# Designing a minibinder against an arginine-rimmed face of cephalosporin-C deacetylase

The target was cephalosporin-C deacetylase from *Micromonospora* sp. MH33, an enzyme that removes an acetyl group from cephalosporin C; the chain shown may be only one domain of it.

Target sequence: MDTRGQGSGWSRGDTPDLAGAGPQAPGMATRGIEDPRRYYYRRFLTDAVRAVDAARRLPAVDPGRVAVLGHSQGGGAALAAAALVPDLRAAVAYVPFLCDIPRAVTVTDAHPYREIRDYLAVHRDREEAALRTLGYVDGVAFARRAGVPARLSVALMDEIVPPSTVFAAVNAYRGAGRAGGVAVQRPRGGRYRRRRGGARLPPYRPRRLTVAAGVPSRNFPESPP

The binder was an 85-residue helical minibinder.

Starting design: HMNLPEQKKAAKEMREALEKIMEFVKKNPPKDEDLKEVIDDVIDTVEDMLDEVENSDDEEENEVILAIIAALLEILVDMLLAMLQ

Backbone model:
């Protein structure tokens, strides 16, 4: 049986890794951008949301005790899951990528947003289609729908994910618990992940989505307290 | 609604719980690498969020952060108990 979510089998079949091999090959941020059904990031987020929902439905998992965590594009996936998967317990999105994309492409020269800006500059006749597609993956749209308690983080020195785009998602977050505050984070890059010299360095966070799923102990009714 | 002193006290208690969990994981390392990565990510997230509460006077944000920490600690304990089975 081919089980989705296993890293070795799944990553070989669905991970685009040859961007830029051709002379004018678009990277991931513009792959299929004119059609929301074919857009790379729409497919990435759909797969992530489906993985979270599948984890919720496992027989040993309490569907009300599932949380999602992610950094960068994993943070965008956590935000999408917060909006689209019912009954998540919490979501933590570190420097979520894909928020307020129309603003993002105007305020940073860093990839991958620069790729989108350059595409729009070259393909002006396709701007409306591309912007419509980007609307399906924008974290601000997910934030407006999400009700789960969530923490969104900003890195004020981050040139890749501009702080103003993350603030747009924070300000749009609908949930009763509010998105929480904004923390100043340094970009991940050091090898130190614990306290050093009395100050704690930010932990390393890969750009994948982490699904934390609790297994309730209620199946042991004779267990004494 | 917890006031700021109550929030700081709650954060201190949750950090003590996290430290016990970290000690347990050190003595009982998960065999499954995927599970180990999830446990490590949750621990790191809780630690970061505790630091945020300890260094912030924003009671409204602290209340949300503490609710998330509580949820993550519960899930973490569930994962560790399942690991022992």
């Amino acid at each position: 049986m081919d089980t989705r979510g296993q890293g070795s089998g799944w990553s070989r079949g669905d991970t685009p890794d040859l961007a830029g091999a051709g002379p004018q090959a678009p990277g991931m941020a513009t792959r299929g951008i004119e059609d929301p059904r074919r857009y790379y990031y729409r497919r990435f987020l759909t797969d992530a949301v489906r993985a979270v929902d599948a984890a919720r439905r496992l027989p040993a998992v309490d569907p009300g005790r599932v949380a999602v965590l992610g950094h960068s594009q994993g943070g965008g996936a956590a935000l999408a899951a917060a909006a689209l998967v019912p009954d998540l317990r919490a979501a933590v999105a570190y420097v979520p990528f894909l928020c307020d994309i129309p603003r993002a492409v105007t305020v940073t020269d860093a990839h991958p947003y620069r790729e989108i800006r350059d595409y729009l500059a070259v393909h002006r006749d396709r701007e409306e289609a591309a912007l419509r597609t980007l609307g399906y993956v924008d974290g601000v749209a997910f934030a407006r729908r999400a009700g789960v308690p969530a923490r969104l983080s900003v890195a004020l020195m981050d040139e890749i994910v501009p702080p103003s785009t993350v603030f747009a998602a924070v300000n749009a977050y609908r949930g009763a618990g509010r998105a929480g505050g904004v923390a100043v984070q340094r970009p991940r890059g050091g090898r130190y992940r614990r306290r050093r010299g009395g100050a704690r360095l930010p932990p390393y966070r890969p750009r994948r989505l982490t699904v934390a799923a609790g297994v309730p102990s209620r199946n042991f009714p004779e267990s004494p307290p | 609604h917890m006031n700021l002193p109550e929030q700081k006290k709650a954060a201190k208690e949750m950090r003590e719980a996290l430290e016990k969990i970290m000690e347990f994981v050190k003595k009982n390392p998960p065999k499954d690498e995927d599970l180990k990565e999830v446990i490590d990510d949750v621990i790191d997230t809780v630690e970061d969020m505790l630091d945020e509460v300890e260094n912030s006077d924003d009671e409204e944000e602290n209340e949300v952060i503490l609710a998330i920490i509580a949820a993550l600690l519960e899930i973490l304990v569930d994962m560790l108990l399942a690991m022992l089975q």

Helices 2 and 3 of the binder lay against the target. Under them ran strands lined with small and greasy residues (Val66, Leu69, Ala90, Val92, Ala212, Ala213), ringed by arginines. On binder helix 2, Glu37 and Asp41 formed salt bridges with target Arg208, Asp48 with Arg200 and Arg205, and Glu52 with Arg151. On helix 3, Ile65, Ile68, Leu72 and Ile75 faced the strands and their edges, while Glu74 and Asp78 paired with target Arg65.

Both the structures and the verdicts below came from a model's calculations; nothing was measured at the bench. Each mutant was compared with the parent, the best design up to that point.

## 1. p.Ala71Gly + p.Glu74Leu

This double mutant, altered on helix 3, was predicted to bind about as well as the parent, which was kept. Ala71 had packed against target Arg89, and Gly71 only grazed it. Glu74 had formed a salt bridge with target Arg65, which Leu74 could not do. Binder Asp78 also paired with Arg65, which may be why losing one acid there cost so little.

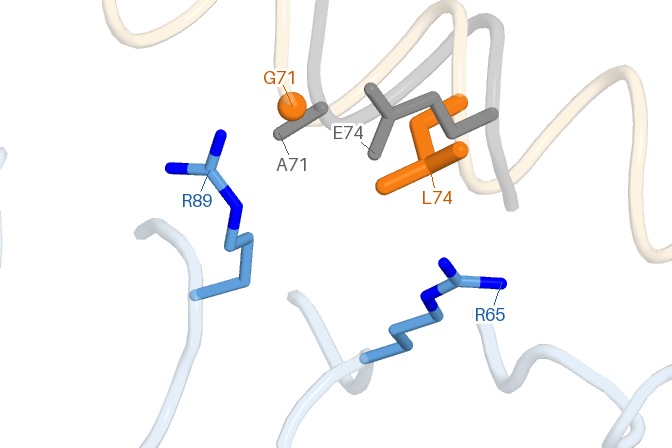
Close-up of p.Glu74Leu and p.Ala71Gly, with the old side chains gray, the new ones orange, and target residues Arg65 and Arg89 blue. Here and below, any dashes link polar atoms that lie close in one sampled model; only those that persist from model to model count as bonds in the text.

## 2. p.Glu52Trp + p.Gln85Val

With these replacements, on helix 2 and at the C-terminal end, the mutant was predicted to bind more weakly, and the parent stayed. Residue 85 touched nothing steadily before or after. Glu52 had bridged target Arg151 and packed on Ala183; Trp52 made only glancing contact with Arg151, Gly180 and Val182, and the binder shifted. A likely reason is that a bulky, uncharged ring could not replace an acid beside an arginine.

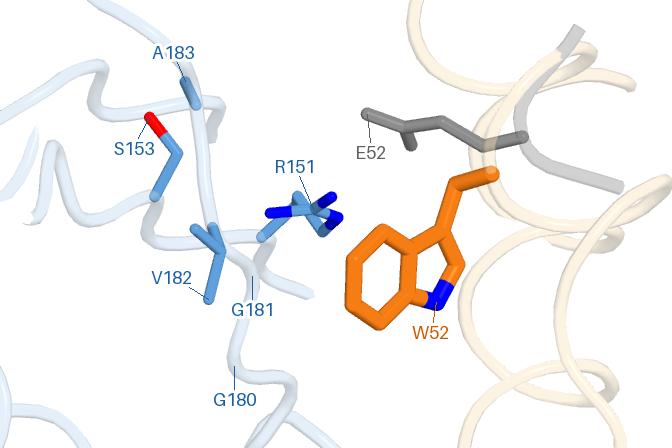
Close-up of p.Glu52Trp, with target residues Arg151, Ser153, Gly180, Gly181, Val182 and Ala183.

## 3. p.Glu37Val + p.Asp48Glu

Two acidic positions on helix 2 changed here, and predicted binding hardly moved; the parent was retained. Val37 lost the salt bridge to target Arg208. Glu48 kept the hydrogen bond to target Tyr94 but exchanged Arg200 and Arg205 for Arg188 as the binder resettled. With so many arginines nearby, an acid at 48 could probably find another partner.

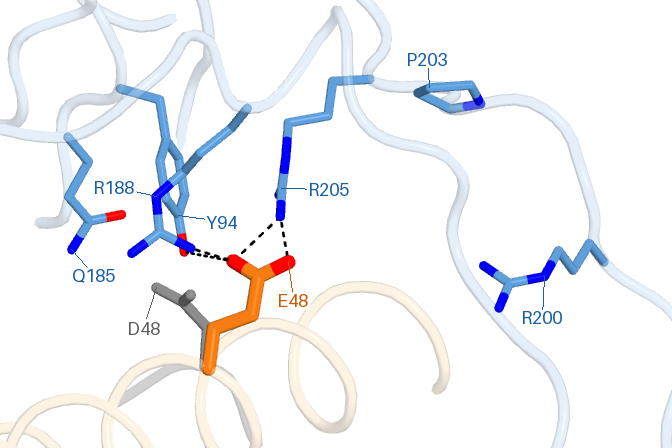
Close-up of p.Asp48Glu, with target residues Tyr94, Gln185, Arg188, Arg200, Pro203 and Arg205.

## 4. p.Glu52Gln + p.Ile75Trp

This mutant was predicted to bind far more weakly than the parent, which remained in place. On helix 2, Gln52 kept a hydrogen bond to target Arg151 but lost the salt bridge and the contact with Ala183. On helix 3, Ile75 had nestled against target Arg65, Val66, Ala212 and Ala213. Trp75 kept the two alanines, gave up Arg65 and Val66, and reached Gly9 and Trp10 instead. The indole was probably too large for the spot, but the two replacements were not separated, so the blame cannot be divided.

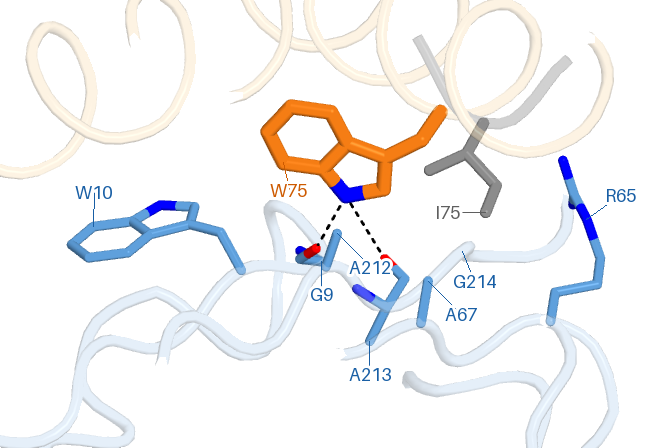
Close-up of p.Ile75Trp, with target residues Gly9, Trp10, Arg65, Ala67, Ala212, Ala213 and Gly214.

## 5. p.Glu60Leu + p.Glu74Arg

Both replacements sat on helix 3, and the mutant was predicted to bind no differently from the parent, which carried on. Residue 60 had no steady contact in either form. At 74 the charge was reversed: Arg74 lay against target Arg65, like charge beside like. That should be unfavorable, yet no penalty appeared, perhaps because the long side chains could keep their charges apart.

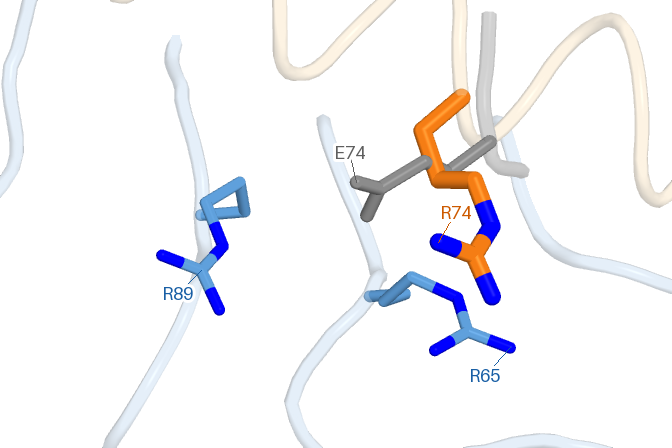
Close-up of p.Glu74Arg, with target residues Arg65 and Arg89.

## 6. p.Ile65Tyr + p.Ile75Tyr

Placing two tyrosines on helix 3 was predicted to impair binding severely, so the parent was unchanged. Tyr65 still packed on target Arg151, as Ile65 had. Tyr75 kept only Ala212 of the four residues Ile75 had covered, and helix 2 lost its Asp41 contacts with target Thr210. The larger, more polar ring probably suited the greasy patch under position 75 poorly, though the pair was tested only together.

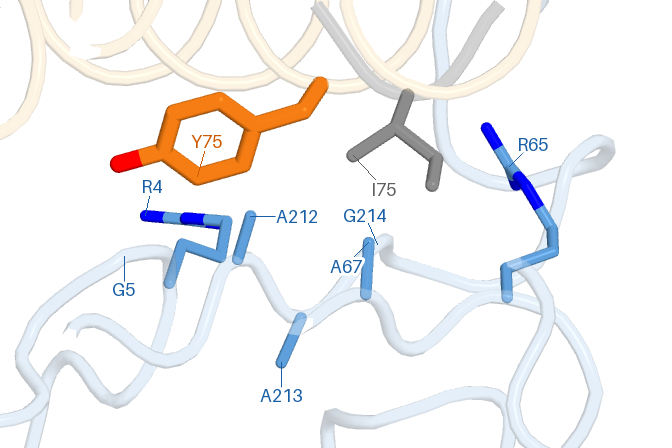
Close-up of p.Ile75Tyr, with target residues Arg4, Gly5, Arg65, Ala67, Ala212, Ala213 and Gly214.

## 7. p.Asp48Glu + p.Ala71Leu

The mutant was predicted to bind more weakly, and the parent held its place. Glu48, on helix 2, still bridged target Arg205 but lost Arg200 and the hydrogen bond to Tyr94. Leu71, on helix 3, packed on target Arg89 just as Ala71 had. Nearby, however, Ile68 came away from Arg151 and Ile75 from Arg65. Since p.Asp48Glu had been tolerated in another pairing, the bulk of Leu71 is the likelier cause, but that is not proven.

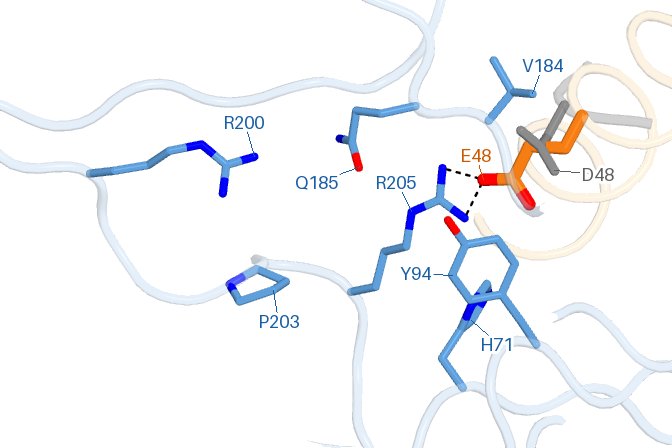
Close-up of p.Asp48Glu, with target residues His71, Tyr94, Val184, Gln185, Arg200, Pro203 and Arg205.

## 8. p.Asp48Gly + p.Glu74Gln

Predicted binding was essentially the same as the parent's, and the parent went forward. Gly48 has no side chain, so the hydrogen bond to target Tyr94 and the salt bridges to Arg200 and Arg205 all disappeared. Gln74 gave up its charge but still lay on target Arg65. These polar links at the rim apparently contributed little to the predicted binding.

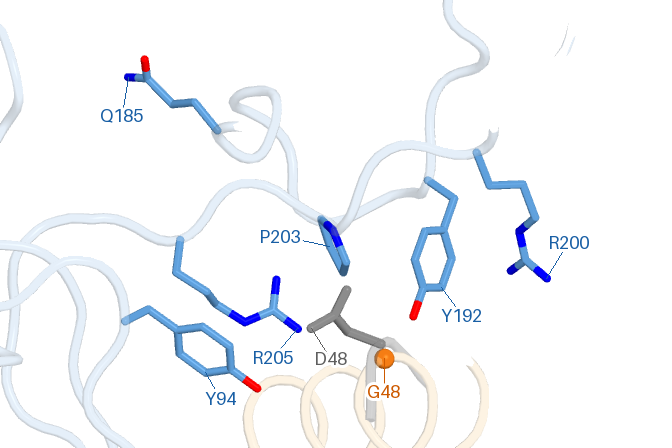
Close-up of p.Asp48Gly, with target residues Tyr94, Gln185, Tyr192, Arg200, Pro203 and Arg205.

## 9. p.Glu37Val + p.Ala82Lys

This mutant was predicted to match the parent, which was not replaced. Val37, on helix 2, merely brushed target Arg208, which Glu37 had bridged. Lys82, near the end of helix 3, packed on target Val215 as Ala82 had, presumably through the greasy part of its long chain.

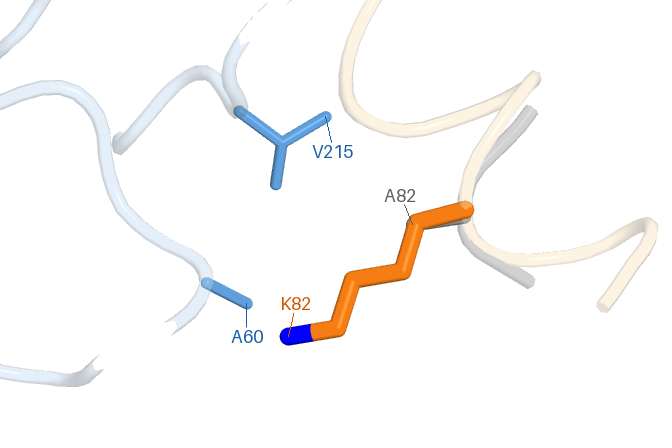
Close-up of p.Ala82Lys, with target residues Ala60 and Val215.

## 10. p.Glu47Tyr + p.Glu61Ser

No real change in binding was predicted, and the parent stood. Position 47 on helix 2 had no steady contact as either Glu or Tyr. On helix 3, Ser61 was too short to keep the contact Glu61 had made with target Gly181. The binder moved slightly: Ile75 picked up target Ala67, while Ile65 left Arg151. Both replacements sat at the margins, which fits the flat result.

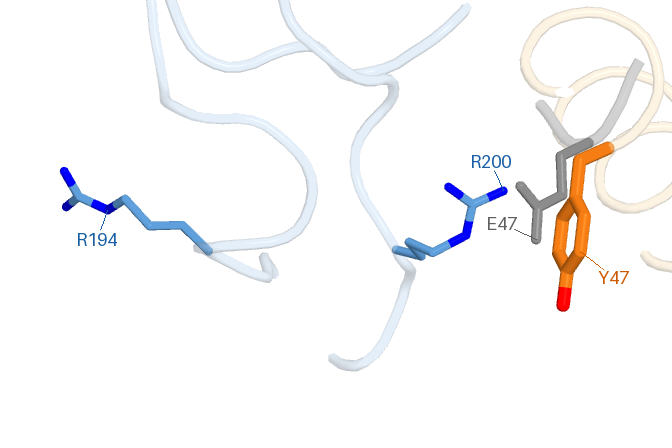
Close-up of p.Glu47Tyr, with target residues Arg194 and Arg200.

## 11. p.Val42Phe + p.Ile68Tyr

This mutant was predicted to bind far more weakly, and the parent was kept. Val42, on helix 2, had only skimmed target Leu69 and Ala212. Ile68, on helix 3, had been well buried against Ala90, Pro149, Ala150 and Arg151. With both rings in place, the model could not dock the binder with any certainty, so the new contacts cannot be read. Extra bulk in a close-packed region is a plausible cause, but which ring did the damage is unknown.

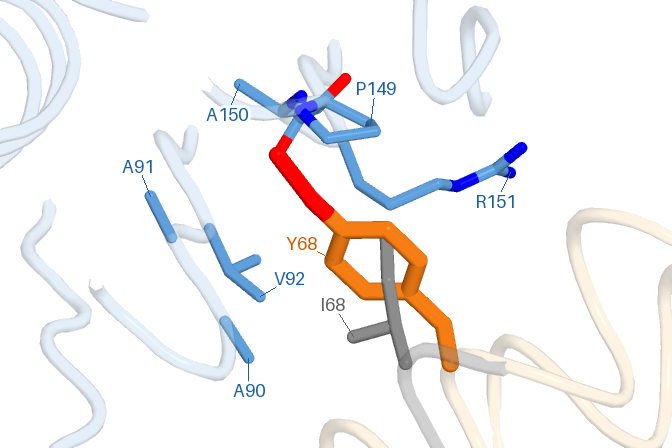
Close-up of p.Ile68Tyr, with target residues Ala90, Ala91, Val92, Pro149, Ala150 and Arg151.

## 12. p.Leu72Val + p.Ile75Leu

Even these modest swaps on helix 3 were predicted to impair binding, and the parent remained. Val72, one carbon shorter, lost target Leu69 and just grazed Ala90. Leu75 kept Arg65, Val66 and Ala212 and gained Ala67, but let go of Ala213. Val38 and Asp48 on helix 2 also lost contacts. The greasy surface seemed sensitive to side-chain shape as well as polarity, though neither replacement was isolated.

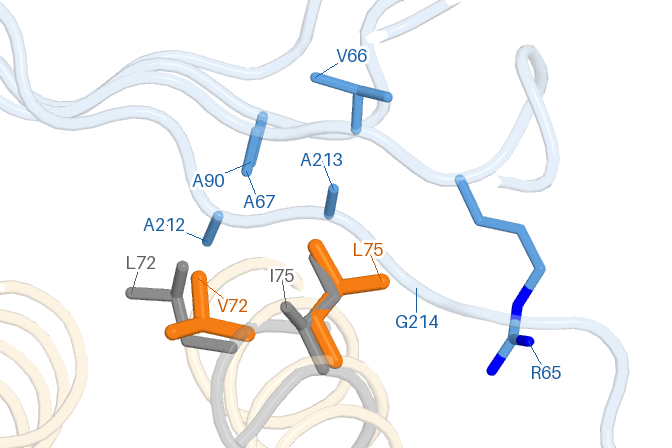
Close-up of p.Ile75Leu and p.Leu72Val, with target residues Arg65, Val66, Ala67, Ala90, Ala212, Ala213 and Gly214.

## 13. p.Asp41Ser + p.Asp44Ser

With two acids removed from helix 2, the mutant was still predicted to bind about as well as the parent, which continued. Asp41 had bridged target Arg208 and hydrogen-bonded to Thr210; Ser41 made only light contact with Tyr204, Pro206 and Thr210. Ser44 packed on target Tyr204, where Asp44 had hovered near Arg200 and Arg205. The remaining acids may have supplied enough negative charge.

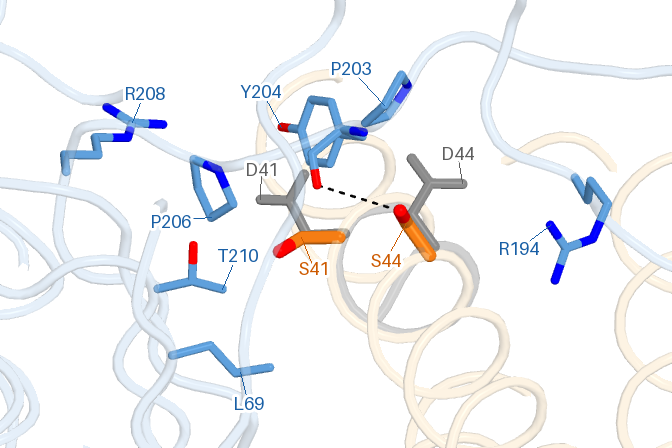
Close-up of p.Asp44Ser and p.Asp41Ser, with target residues Leu69, Arg194, Pro203, Tyr204, Pro206, Arg208 and Thr210.

## 14. p.Asp41Ala + p.Thr45Ile

Predicted binding again stayed level, and the parent was not displaced. Ala41 touched nothing on the target. Ile45 covered the same three target residues as Thr45 had: Leu69, Val92 and Tyr94. That surface is largely greasy, so it could plausibly accept either side chain.

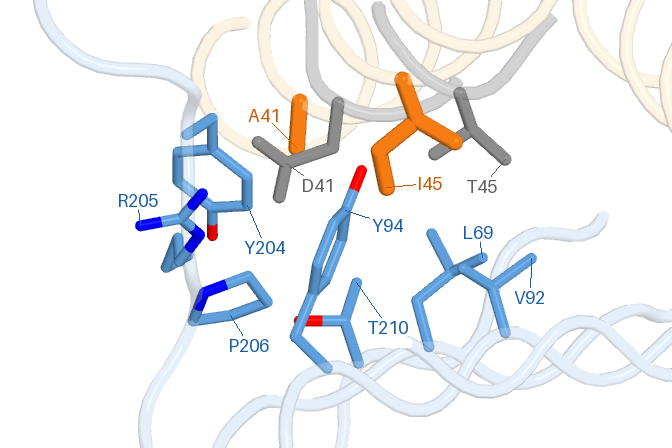
Close-up of p.Thr45Ile and p.Asp41Ala, with target residues Leu69, Val92, Tyr94, Tyr204, Arg205, Pro206 and Thr210.

## 15. p.Glu37Gly + p.Glu61Gln

The mutant was predicted to be on a par with the parent, which was carried on. Gly37 lost the salt bridge to target Arg208. Gln61, on helix 3, moved from target Gly181 to Ala179, a small change at the edge, and Leu81 gained contact with target Phe220. Nothing at the center of the interface was disturbed.

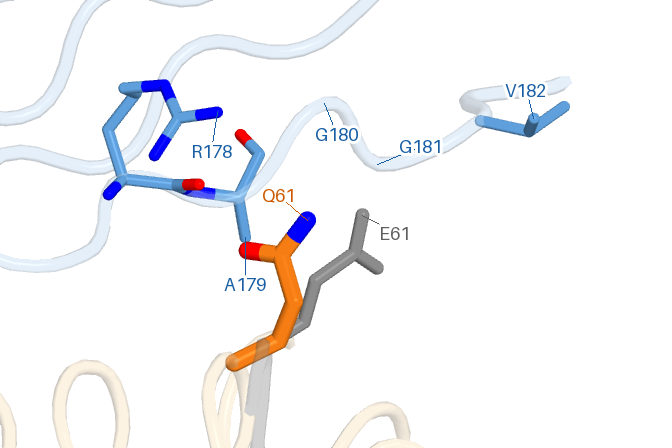
Close-up of p.Glu61Gln, with target residues Arg178, Ala179, Gly180, Gly181 and Val182.

## 16. p.Asp34Leu + p.Glu52Asp

This pair, both on helix 2, was predicted to improve binding, and the mutant became the new parent. Residue 34 had no steady contact before or after. Asp52 kept the salt bridge to target Arg151, added one to Arg188, and packed on Gln185 instead of Ala183. Val64 gained Gly181 and Val182, while Ile65 and Leu72 lost contacts. A shorter acid that still met two arginines is the likeliest source of the gain, but p.Asp34Leu was never tested alone.

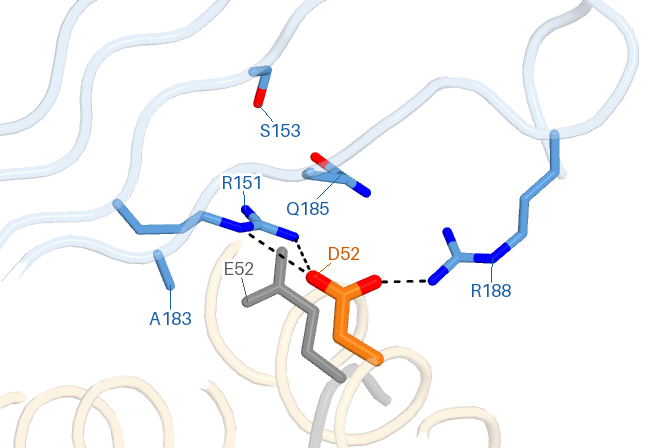
Close-up of p.Glu52Asp, with target residues Arg151, Ser153, Ala183, Gln185 and Arg188.

## 17. p.Asp41Glu + p.Leu81Lys

Built on the new parent, this mutant was predicted to bind more tightly still, and it took over as the parent. Glu41, on helix 2, kept the hydrogen bond to target Thr210 and also packed on it. Lys81, near the end of helix 3, only brushed target Phe220. These contacts do not fully explain the gain: earlier mutants had lost the Thr210 hydrogen bond without a predicted penalty. The credit stays shared.

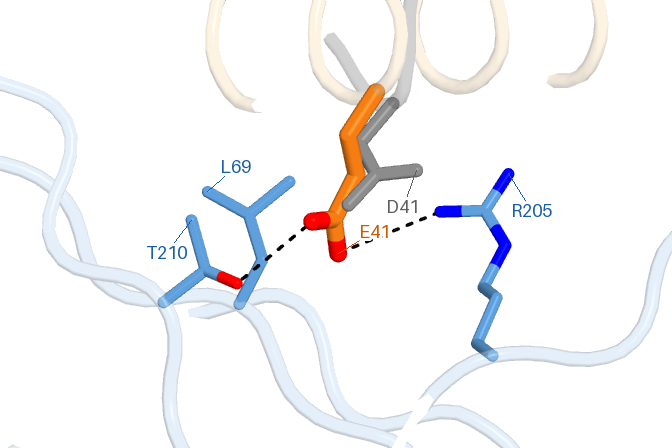
Close-up of p.Asp41Glu, with target residues Leu69, Arg205 and Thr210.

## 18. p.Asp44Tyr + p.Leu72Ile

Predicted binding did not change appreciably, and the parent kept its place. Tyr44, on helix 2, packed on target Arg195 and Arg205, where Asp44 had made no steady contact. Ile72, on helix 3, skimmed Ala67 and Val92, much as Leu72 had skimmed Ala67. Thr45 lost its hydrogen bond to target Tyr94, so gains and losses may have cancelled.

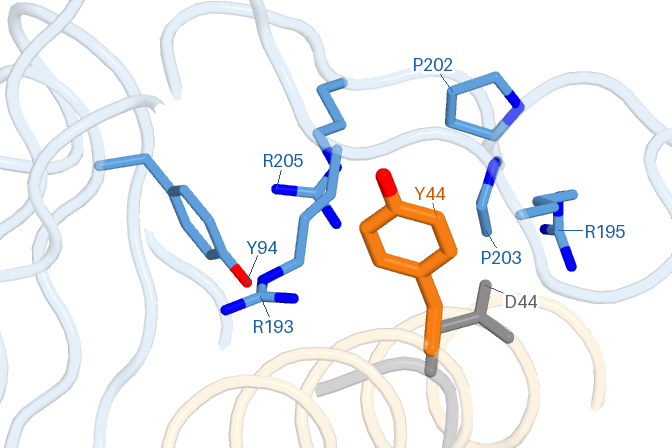
Close-up of p.Asp44Tyr, with target residues Tyr94, Arg193, Arg195, Pro202, Pro203 and Arg205.

## The best design

The overall best was the mutant from trial 17, which carried p.Asp34Leu, p.Asp41Glu, p.Glu52Asp and p.Leu81Lys relative to the start.

Best design: HMNLPEQKKAAKEMREALEKIMEFVKKNPPKDELLKEVIDEVIDTVEDMLDDVENSDDEEENEVILAIIAALLEILVDMLKAMLQ

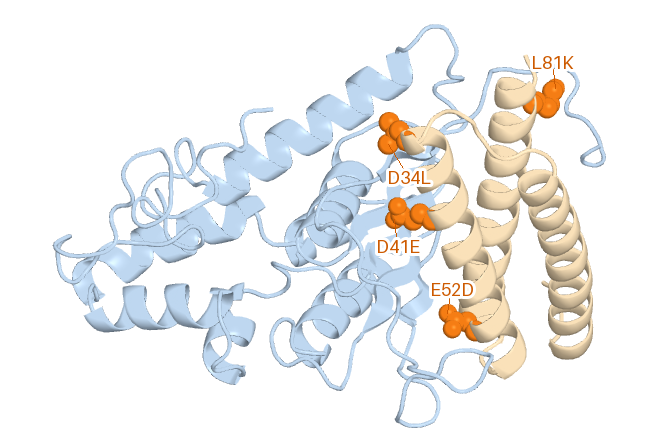
The whole final complex, with the target pale blue, the binder pale orange, and the side chains that differ from the start shown as orange spheres.

## What this target wants from a binder

The predictions favored a greasy helix 3 center flanked by well-placed acids. Ile68 and Ile75 carried that center, against target Ala90, Pro149 and Ala150 and against Val66, Ala212 and Ala213 respectively. Every mutant that replaced either one was predicted to bind more weakly, and the aromatic replacements were among the worst. Each had a companion replacement, so the lesson is strong but not isolated. The predictions favored keeping isoleucine at both positions and a small residue at 71, where glycine was tolerated and leucine appeared in a weakened mutant.

At position 52, the predictions favored a negative charge, and aspartate over glutamate. In the best design Asp52 bridged target Arg151 and Arg188, whereas the mutants with tryptophan or glutamine there were predicted to do worse.

The other acids were more forgiving. Positions 37, 48 and 74 each lost their charge without a clear predicted cost, and 74 even accepted arginine. Position 41 tolerated serine and alanine, though glutamate was part of an improved mutant. Glu61 could be replaced in the original parent, but in the best design it bridged target Arg174 and Arg186, so it may matter more there.

What the predictions advised against was bulk or aromatic rings pressed into the helix 3 center, and the loss of the acid at 52. A salt bridge at the rim was no guarantee of a predicted gain.